Nanobody mutations against a DUF6438 domain-containing protein from Croceimicrobium

Target sequence: MKRLIPFSFLLLSLGACSPPTEMYNYISEDNESWSFDWESKGCMGTCAIYRARMDGNILRFRGMRNTQFQGDTLIANQKAFNDSLAMQLQQLKFMGLDSLYQVDESADGPQYVYRFQYRGKDGNFDKKVRSIQNEPKELVELRRWLNKQLQKKGLL

Starting nanobody (the binder), numbered sequentially rather than by an antibody scheme: QVQLVESGGGLVQAGGSLRLSCTASGYDGTFYLMAWYRQAPGKERELVAAILENGTSAYADSVKGRFTISRDNTKNTVSLQMDSLKPEDTAVYYCNAQEIDDDDTVYTEFWGQGTQVTVSS

In silico complex, binder last:
Amino acid sequence: MKRLIPFSFLLLSLGACSPPTEMYNYISEDNESWSFDWESKGCMGTCAIYRARMDGNILRFRGMRNTQFQGDTLIANQKAFNDSLAMQLQQLKFMGLDSLYQVDESADGPQYVYRFQYRGKDGNFDKKVRSIQNEPKELVELRRWLNKQLQKKGLL
Amino acid sequence: QVQLVESGGGLVQAGGSLRLSCTASGYDGTFYLMAWYRQAPGKERELVAAILENGTSAYADSVKGRFTISRDNTKNTVSLQMDSLKPEDTAVYYCNAQEIDDDDTVYTEFWGQGTQVTVSS
């Protein structure tokens, strides 16, 4: 089945910079692609320390501490995961989030880093969000869903 | 300048075998990931197989059990052994290599020019 990548423009609005829906839902046909990285940097207790990346229907995982799988691995054929992730990133309006969610610098809860990247003929986009405290509920829900996916795969 | 050069493509009968090879030049390190992609006329380019620096590999469902990816990190070479070839494996096969900056989570991709594989029935 042929997949179309209709690229829509978004950079004209004041501060409301959501990527076009189609960018999240499509695989690049001509070196256009998007990727999403998420990382748990751990906490003072027994939180997992890991990094994961979805790119081109390949899930990459590096488990560093308190994860089921330790080390580097990858899993191919992740279309369903990729499509669901793209849909959730769109619904969350990820590109419109703040770059940092923190109440004060003395906070010692879990730290998470998220990064969306798009590489295409019409330009590159790169959005990084660091979360320590007081993040939007929708971002918490995304993280819980991501954790569940990694757990089902025996990674987290 | 990094250059990836594929070899080993050609015409083969169904049920036959081919071995593709790709060597990177102009790069002093070891790539985080090397991979083979393919694109048939009128279709999207698709992953065939990928292999990490540590040797961990994954395969598209359509080739699993028939294809084997391997790499030689000292030569920056990735190979694809293709057995039990089918007409639907006919495509241009592209070598891909990626490096990553762990601090930025930035990937740099390099692509070869492609090599034609044609499987006749």

All structures and changes in binding here are predictions, not measurements.

Step 1. When Y32->T in CDR1 and L52->F and Y59->S in CDR2 are introduced, the predicted complex with the target is far weaker. In the starting binder, Y32 grazes target R60, R62 and D72, L52 rests against target D72, T73 and L74, and the backbone of Y59 hydrogen-bonds to target N77. The variant cannot be placed reliably, so its contacts are unknown. A phenyl ring may be too bulky for the leucine's site, but no mutation is isolated. The starting design remains the running best.

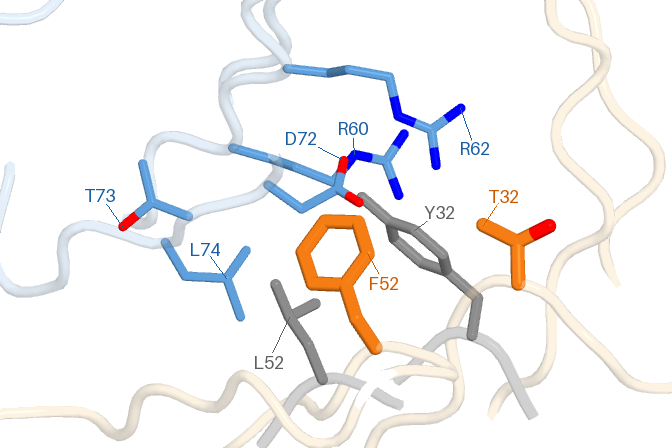
L52->F and Y32->T beside target R60, R62 and D72 to L74, with old side chains gray, new ones orange and target residues blue. In every panel, a dashed line is a polar contact in that particular model; some don't hold up in repeat predictions, and the text doesn't count them.

Step 2. The Y32->N, L33->K variant, altered only in CDR1, is about level with the running best in predicted binding. N32 keeps just a light touch on target R60. L33 lies against that arginine, whereas K33 only brushes target D55 and I58. The pose shifts: binder L52 reaches R60 and the T105 backbone hydrogen-bonds to target R115, while binder Q98 loses its hydrogen bond to R60 and D102 lets go of target R51. Gains and losses may cancel. Neither mutation is kept.

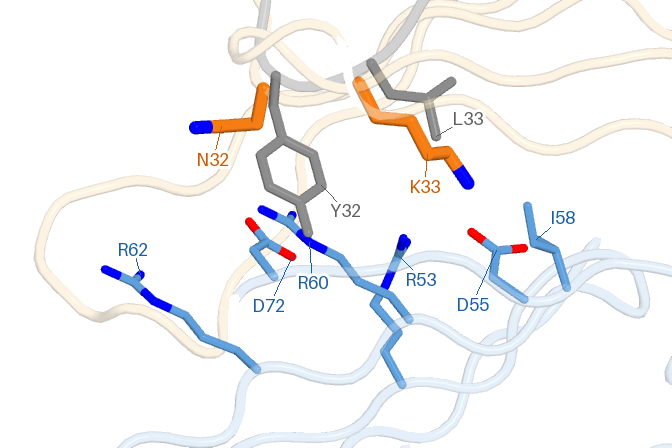
L33->K and Y32->N with target D55, I58, R60, R62 and D72.

Step 3. T105->L in CDR3 vs. the running best: stronger, by prediction. The threonine meets only target D37, while the leucine also covers E39, R51, V113 and R115. These strand residues are mostly charged, but their carbon stems and the valine offer a nonpolar surface, which a longer aliphatic side chain probably buries better. Binder Y32 also settles against target R60 and hydrogen-bonds to D72. L105 is carried forward.

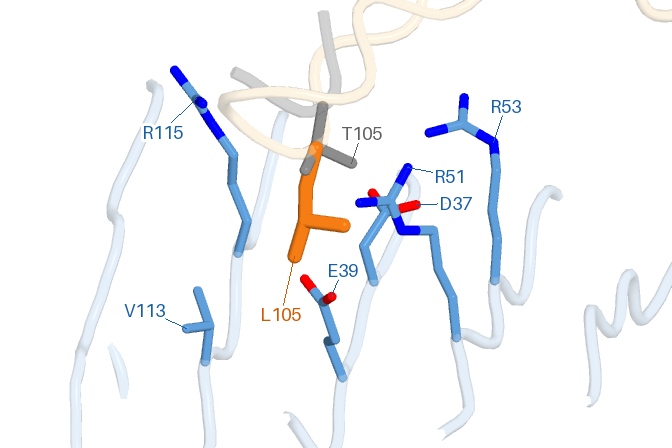
T105->L with target D37, E39, R51, R53, V113 and R115.

Step 4. Once L33->D in CDR1 and I100->E and D104->E in CDR3 are introduced, the modelled interaction with the target strengthens. D33 replaces nonpolar contact with target R60 by a salt bridge. I100 hardly reaches target R51, but E100 pairs with both R51 and R62, which binder D102 releases as the pose shifts. E104 keeps the aspartate's backbone hydrogen bond to target R115 and salt bridge to K128. One carbon longer, it also pairs with K41 and R130 and lies against V113, though it comes near the like-charged E39. Binder D103 gains a salt bridge to R115, V106 leans on that same arginine, and L105 extends to target W38. Acids plausibly suit this basic surface, but their separate contributions are unknown. All three mutations enter the running best.

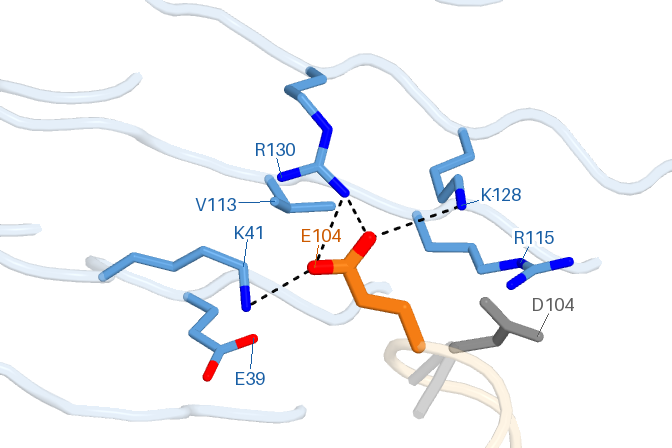
D104->E with target E39, K41, V113, R115, K128 and R130.

Step 5. I'd call L105->F with Y107->M, both in CDR3, a heavy loser for predicted binding. L105 spans target D37 to E39, R51 and V113 to R115, but F105 meets only V113 and K128. Y107 lies against target R53, which M107 leaves for a faint contact with R115. The binder moves, gaining framework contacts from Y37 to target D55 and from E44 to target S33, while losing hydrogen bonds from N54 to target D72 and from the Y59 and D61 backbones to target N77. A poorer CDR3 fit may be unseating the other side of the interface. Both mutations are dropped.

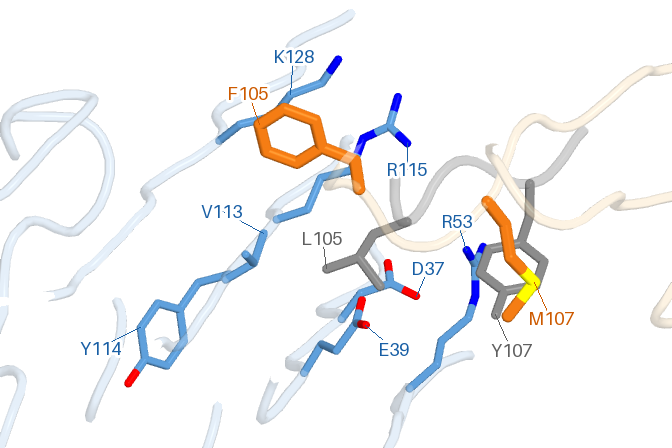
L105->F and Y107->M with target D37, E39, R53, V113 to R115 and K128.

Step 6. Predicted affinity for the variant with L52->F and T56->D in CDR2 and D101->I in CDR3 goes down sharply. No dependable placement emerges. In the running best, L52 covers target D72 to L74, T56 touches target L74, and D101 has no lasting partner. F52 is shared with step 1, which adds to the suspicion of crowding, though a charge beside the nonpolar L74 could also be costly. Nothing is kept.

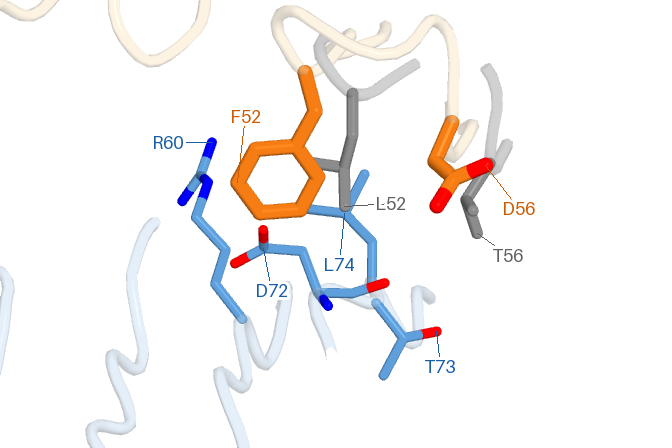
L52->F and T56->D with target R60, D72, T73 and L74.

Step 7. When Y59->R in CDR2 and L105->F in CDR3 are introduced, the computed complex is much weaker. R59 only skims target I58, and the backbone hydrogen bond from this position to target N77 is gone. F105 holds target D37 to E39 and V113 but misses the leucine's contacts with R51, Y114 and R115. In the shifted pose, the salt bridges from binder D103 to target R115 and from binder E104 to target K41 break. As in step 5, the rigid ring seems to fit less well than leucine, though again it has a companion mutation. The running best stands.

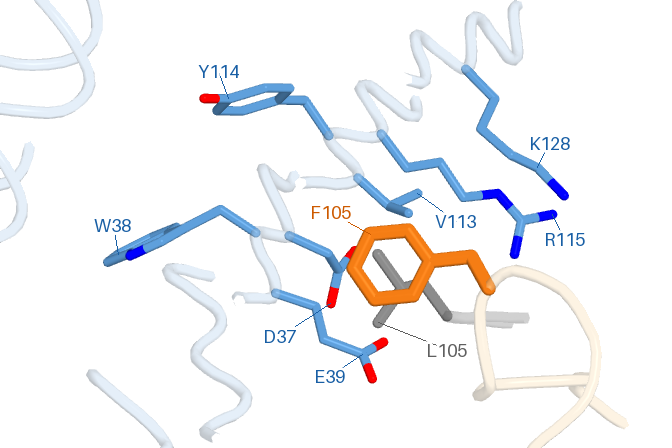
L105->F with target D37 to E39, V113 to R115 and K128.

Step 8. The Y107->W variant, changed only in CDR3, is predicted to be a weaker binder than the running best. The tryptophan keeps the tyrosine's contact with target R53 and adds a hydrogen bond to target D37, and binder E104 lies closer against target K41. However, binder D103 and V106 both lose hold of target R115. In this background, accommodating the larger ring may cost the loop more than the new bond repays. Y107 stays.

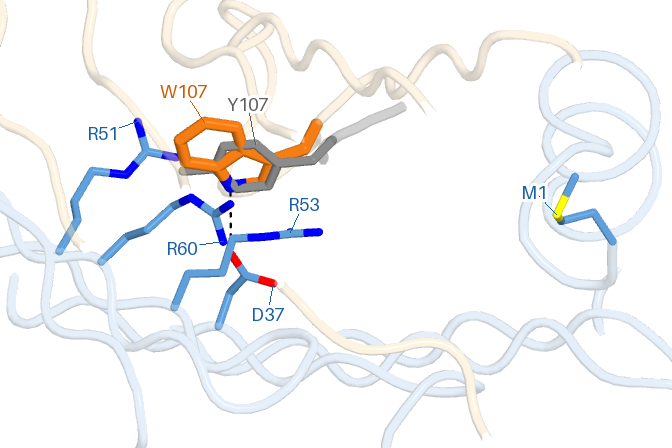
Y107->W with target D37, R51, R53 and R60.

Step 9. N54->T in CDR2 with D101->Q and Y107->L in CDR3 vs. the running best: far weaker in the prediction. N54 hydrogen-bonds to the backbone of target D72, whereas the shorter T54 finds no stable partner. Position 101 stays out of contact, and L107 still meets target R53. Binder Y32 loses target R60, and D103 loses its salt bridge to target R115. The missing CDR2 bond and the absence of a ring against R53 are both plausible causes. None of these mutations is retained.

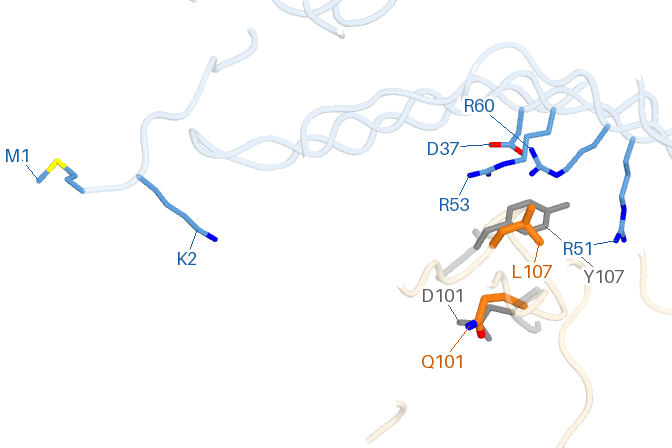
Y107->L and D101->Q with target D37, R51, R53 and R60.

Step 10. Once Y32->F in CDR1 and D103->Y and Y107->F in CDR3 are introduced, the predicted interaction weakens greatly. Residue 32 moves from target R60 to R62 and D72. The neutral Y103 cannot form the aspartate's salt bridge to target R115 and only grazes K41. F107 keeps target R53 and adds R51. The pose changes much as in step 5: binder Y37 and E44 engage the target, while Y59 and D61 lose their hydrogen bonds to target N77. Those framework contacts appear to be poor substitutes. The variant is set aside.

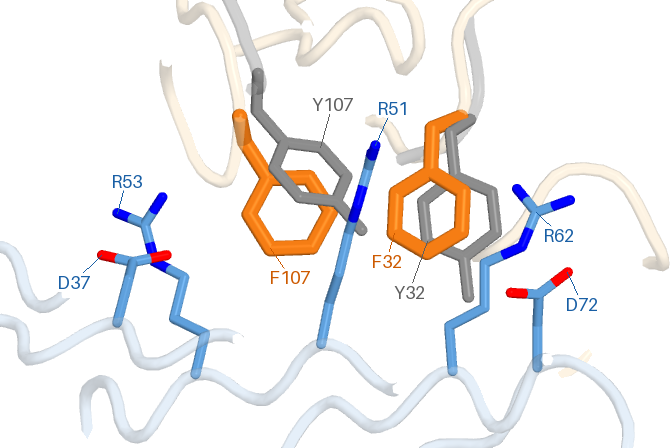
Y107->F and Y32->F with target D37, R51, R53, R62 and D72, the old binder laid onto the new pose.

Step 11. I'd call Y59->W in CDR2 with D103->W and T108->M in CDR3 a loser for predicted binding, by a wide margin. W59 preserves the backbone hydrogen bond to target N77, and neither residue at 108 has a steady contact. W103 gives up the salt bridge to target R115 for a slight touch on R51. As the binder shifts, its D102 backbone bonds to R51, but E104 loses target K41 and V113. With step 10, this suggests that an aromatic residue is a poor replacement for the acid at 103. The running best is unchanged.

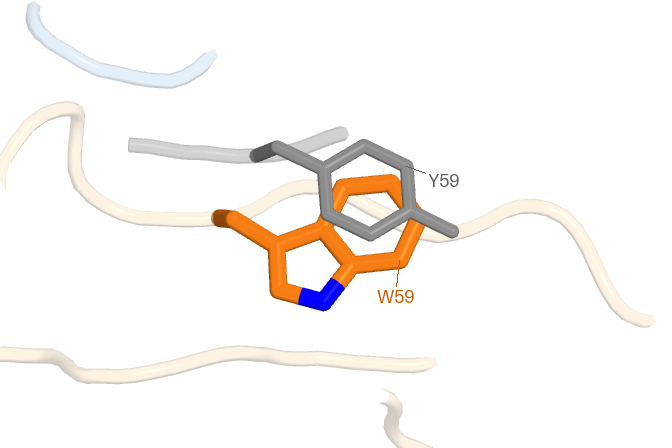
Y59->W, with no target residue close enough to be drawn.

Step 12. Predicted affinity for the variant with L52->Y and A58->W in CDR2 and E100->A in CDR3 falls steeply. Its position on the target is too uncertain to read contacts from. L52 and A58 both sit against target L74, where large rings may not fit, and alanine cannot make the salt bridges of E100 to target R51 and R62. Crowding or lost charge could each explain the result. All three mutations are discarded.

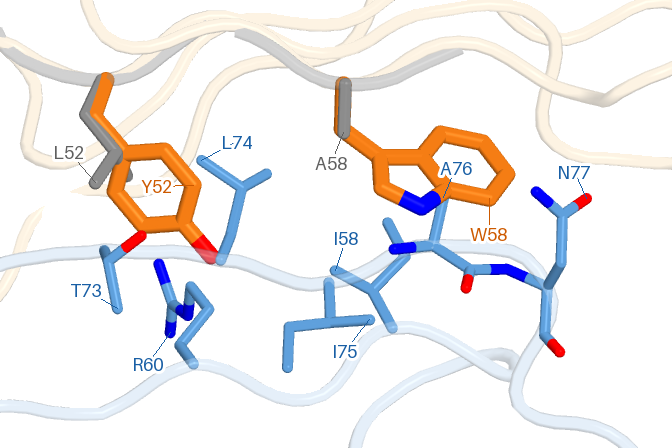
L52->Y and A58->W laid onto the earlier design's pose, with target I58, R60 and T73 to N77.

Step 13. When D33->L in CDR1 and Y107->W in CDR3 are introduced, the modelled complex is tighter. The restored L33 trades a salt bridge with target R60 for contact along its side chain. W107 hydrogen-bonds to target D37 and lies against R53, as in step 8, but now also reaches R60, and the binder's hold on target R115 survives. This variant differs from that of step 8 only at position 33, so leucine is favored over aspartate when W107 is present. The leucine may help seat R60 against the indole ring. Both mutations join the running best.

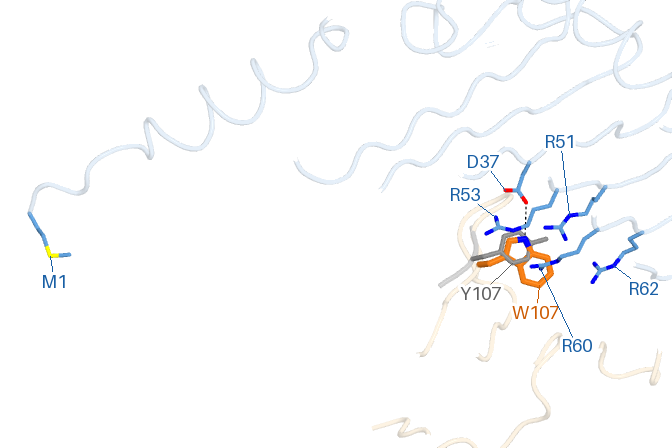
Y107->W with target D37, R51, R53, R60 and R62.

Step 14. The variant with S57->T in CDR2 and Q98->D and E104->D in CDR3 is computed to be a weaker binder than the running best. T57 loses the serine's marginal contact with target L74, which binder L33 now touches. D98 turns a hydrogen bond to target R60 into a salt bridge. D104 keeps target K128 and the backbone bond to R115 but no longer reaches K41, R130 or V113, and binder D103 and V106 lose R115. The shorter acid at 104 is a likely cause, in keeping with step 4, though it is not isolated. These mutations are not kept.

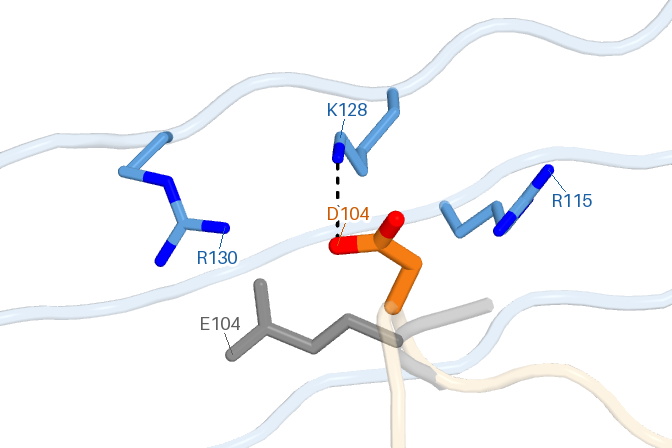
E104->D with target R115, K128 and R130, the old binder laid onto the new pose.

Step 15. L52->I in CDR2 vs. the running best: roughly equivalent in predicted binding. Isoleucine covers target D72, T73 and L74 just as leucine does, so the site seems to accept either branching pattern at this size. L52 stays.

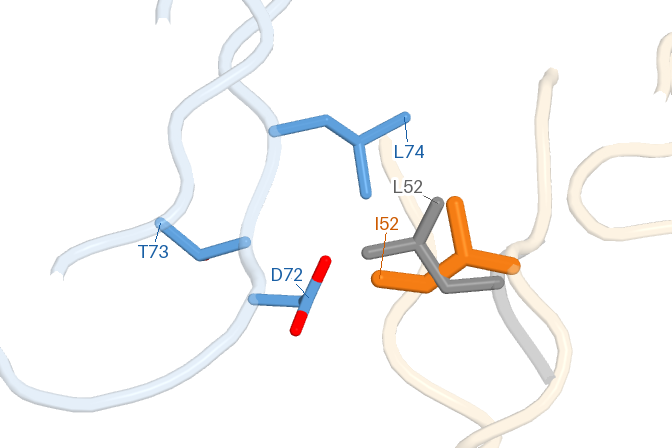
L52->I with target D72, T73 and L74.

The best design overall comes from step 13. It carries I100->E, D104->E, T105->L and Y107->W, all in CDR3, has a confidently modelled interface, and is predicted to bind far better than the start.

Final sequence: QVQLVESGGGLVQAGGSLRLSCTASGYDGTFYLMAWYRQAPGKERELVAAILENGTSAYADSVKGRFTISRDNTKNTVSLQMDSLKPEDTAVYYCNAQEEDDDELVWTEFWGQGTQVTVSS

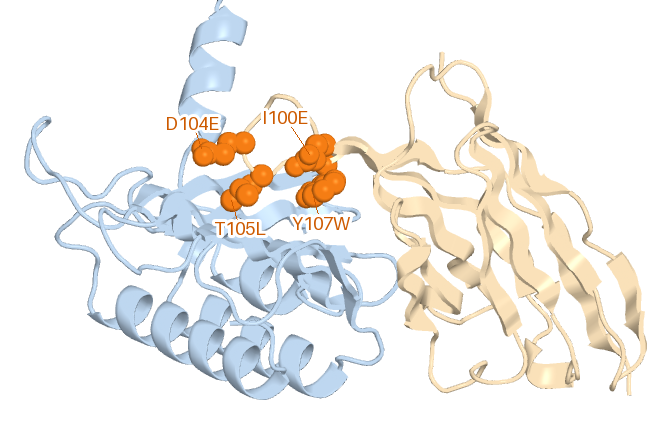
The whole final complex, with the target pale blue, the binder pale orange and side chains that differ from the start as orange spheres.

Against this target, the predictions favor a CDR3 that pairs acids with the basic strand residues and covers the surface between them. That means glutamate at binder 100 for target R51 and R62, aspartate at 103 for R115, and the longer glutamate at 104 for K41, K128 and R130, with E109 pairing with R119 as it does at the start. Leucine at 105, over target D37 to E39 and V113 to R115, is the one gain shown by a lone mutation. Tryptophan at 107, against target D37, R53 and R60, is favored with leucine at 33 but not with aspartate, so an added salt bridge to R60 is not automatically a benefit.

On the other side of the interface, the predictions favor leucine or isoleucine at binder 52 and the small A58 against target L74. They also favor preserving the hydrogen bonds from binder N54 to target D72 and from Y59 and D61 to target N77. The substitutions to avoid are aromatic rings at binder 52, 103 and 105, and leucine or methionine at 107, with the caveat that each is seen only alongside other mutations.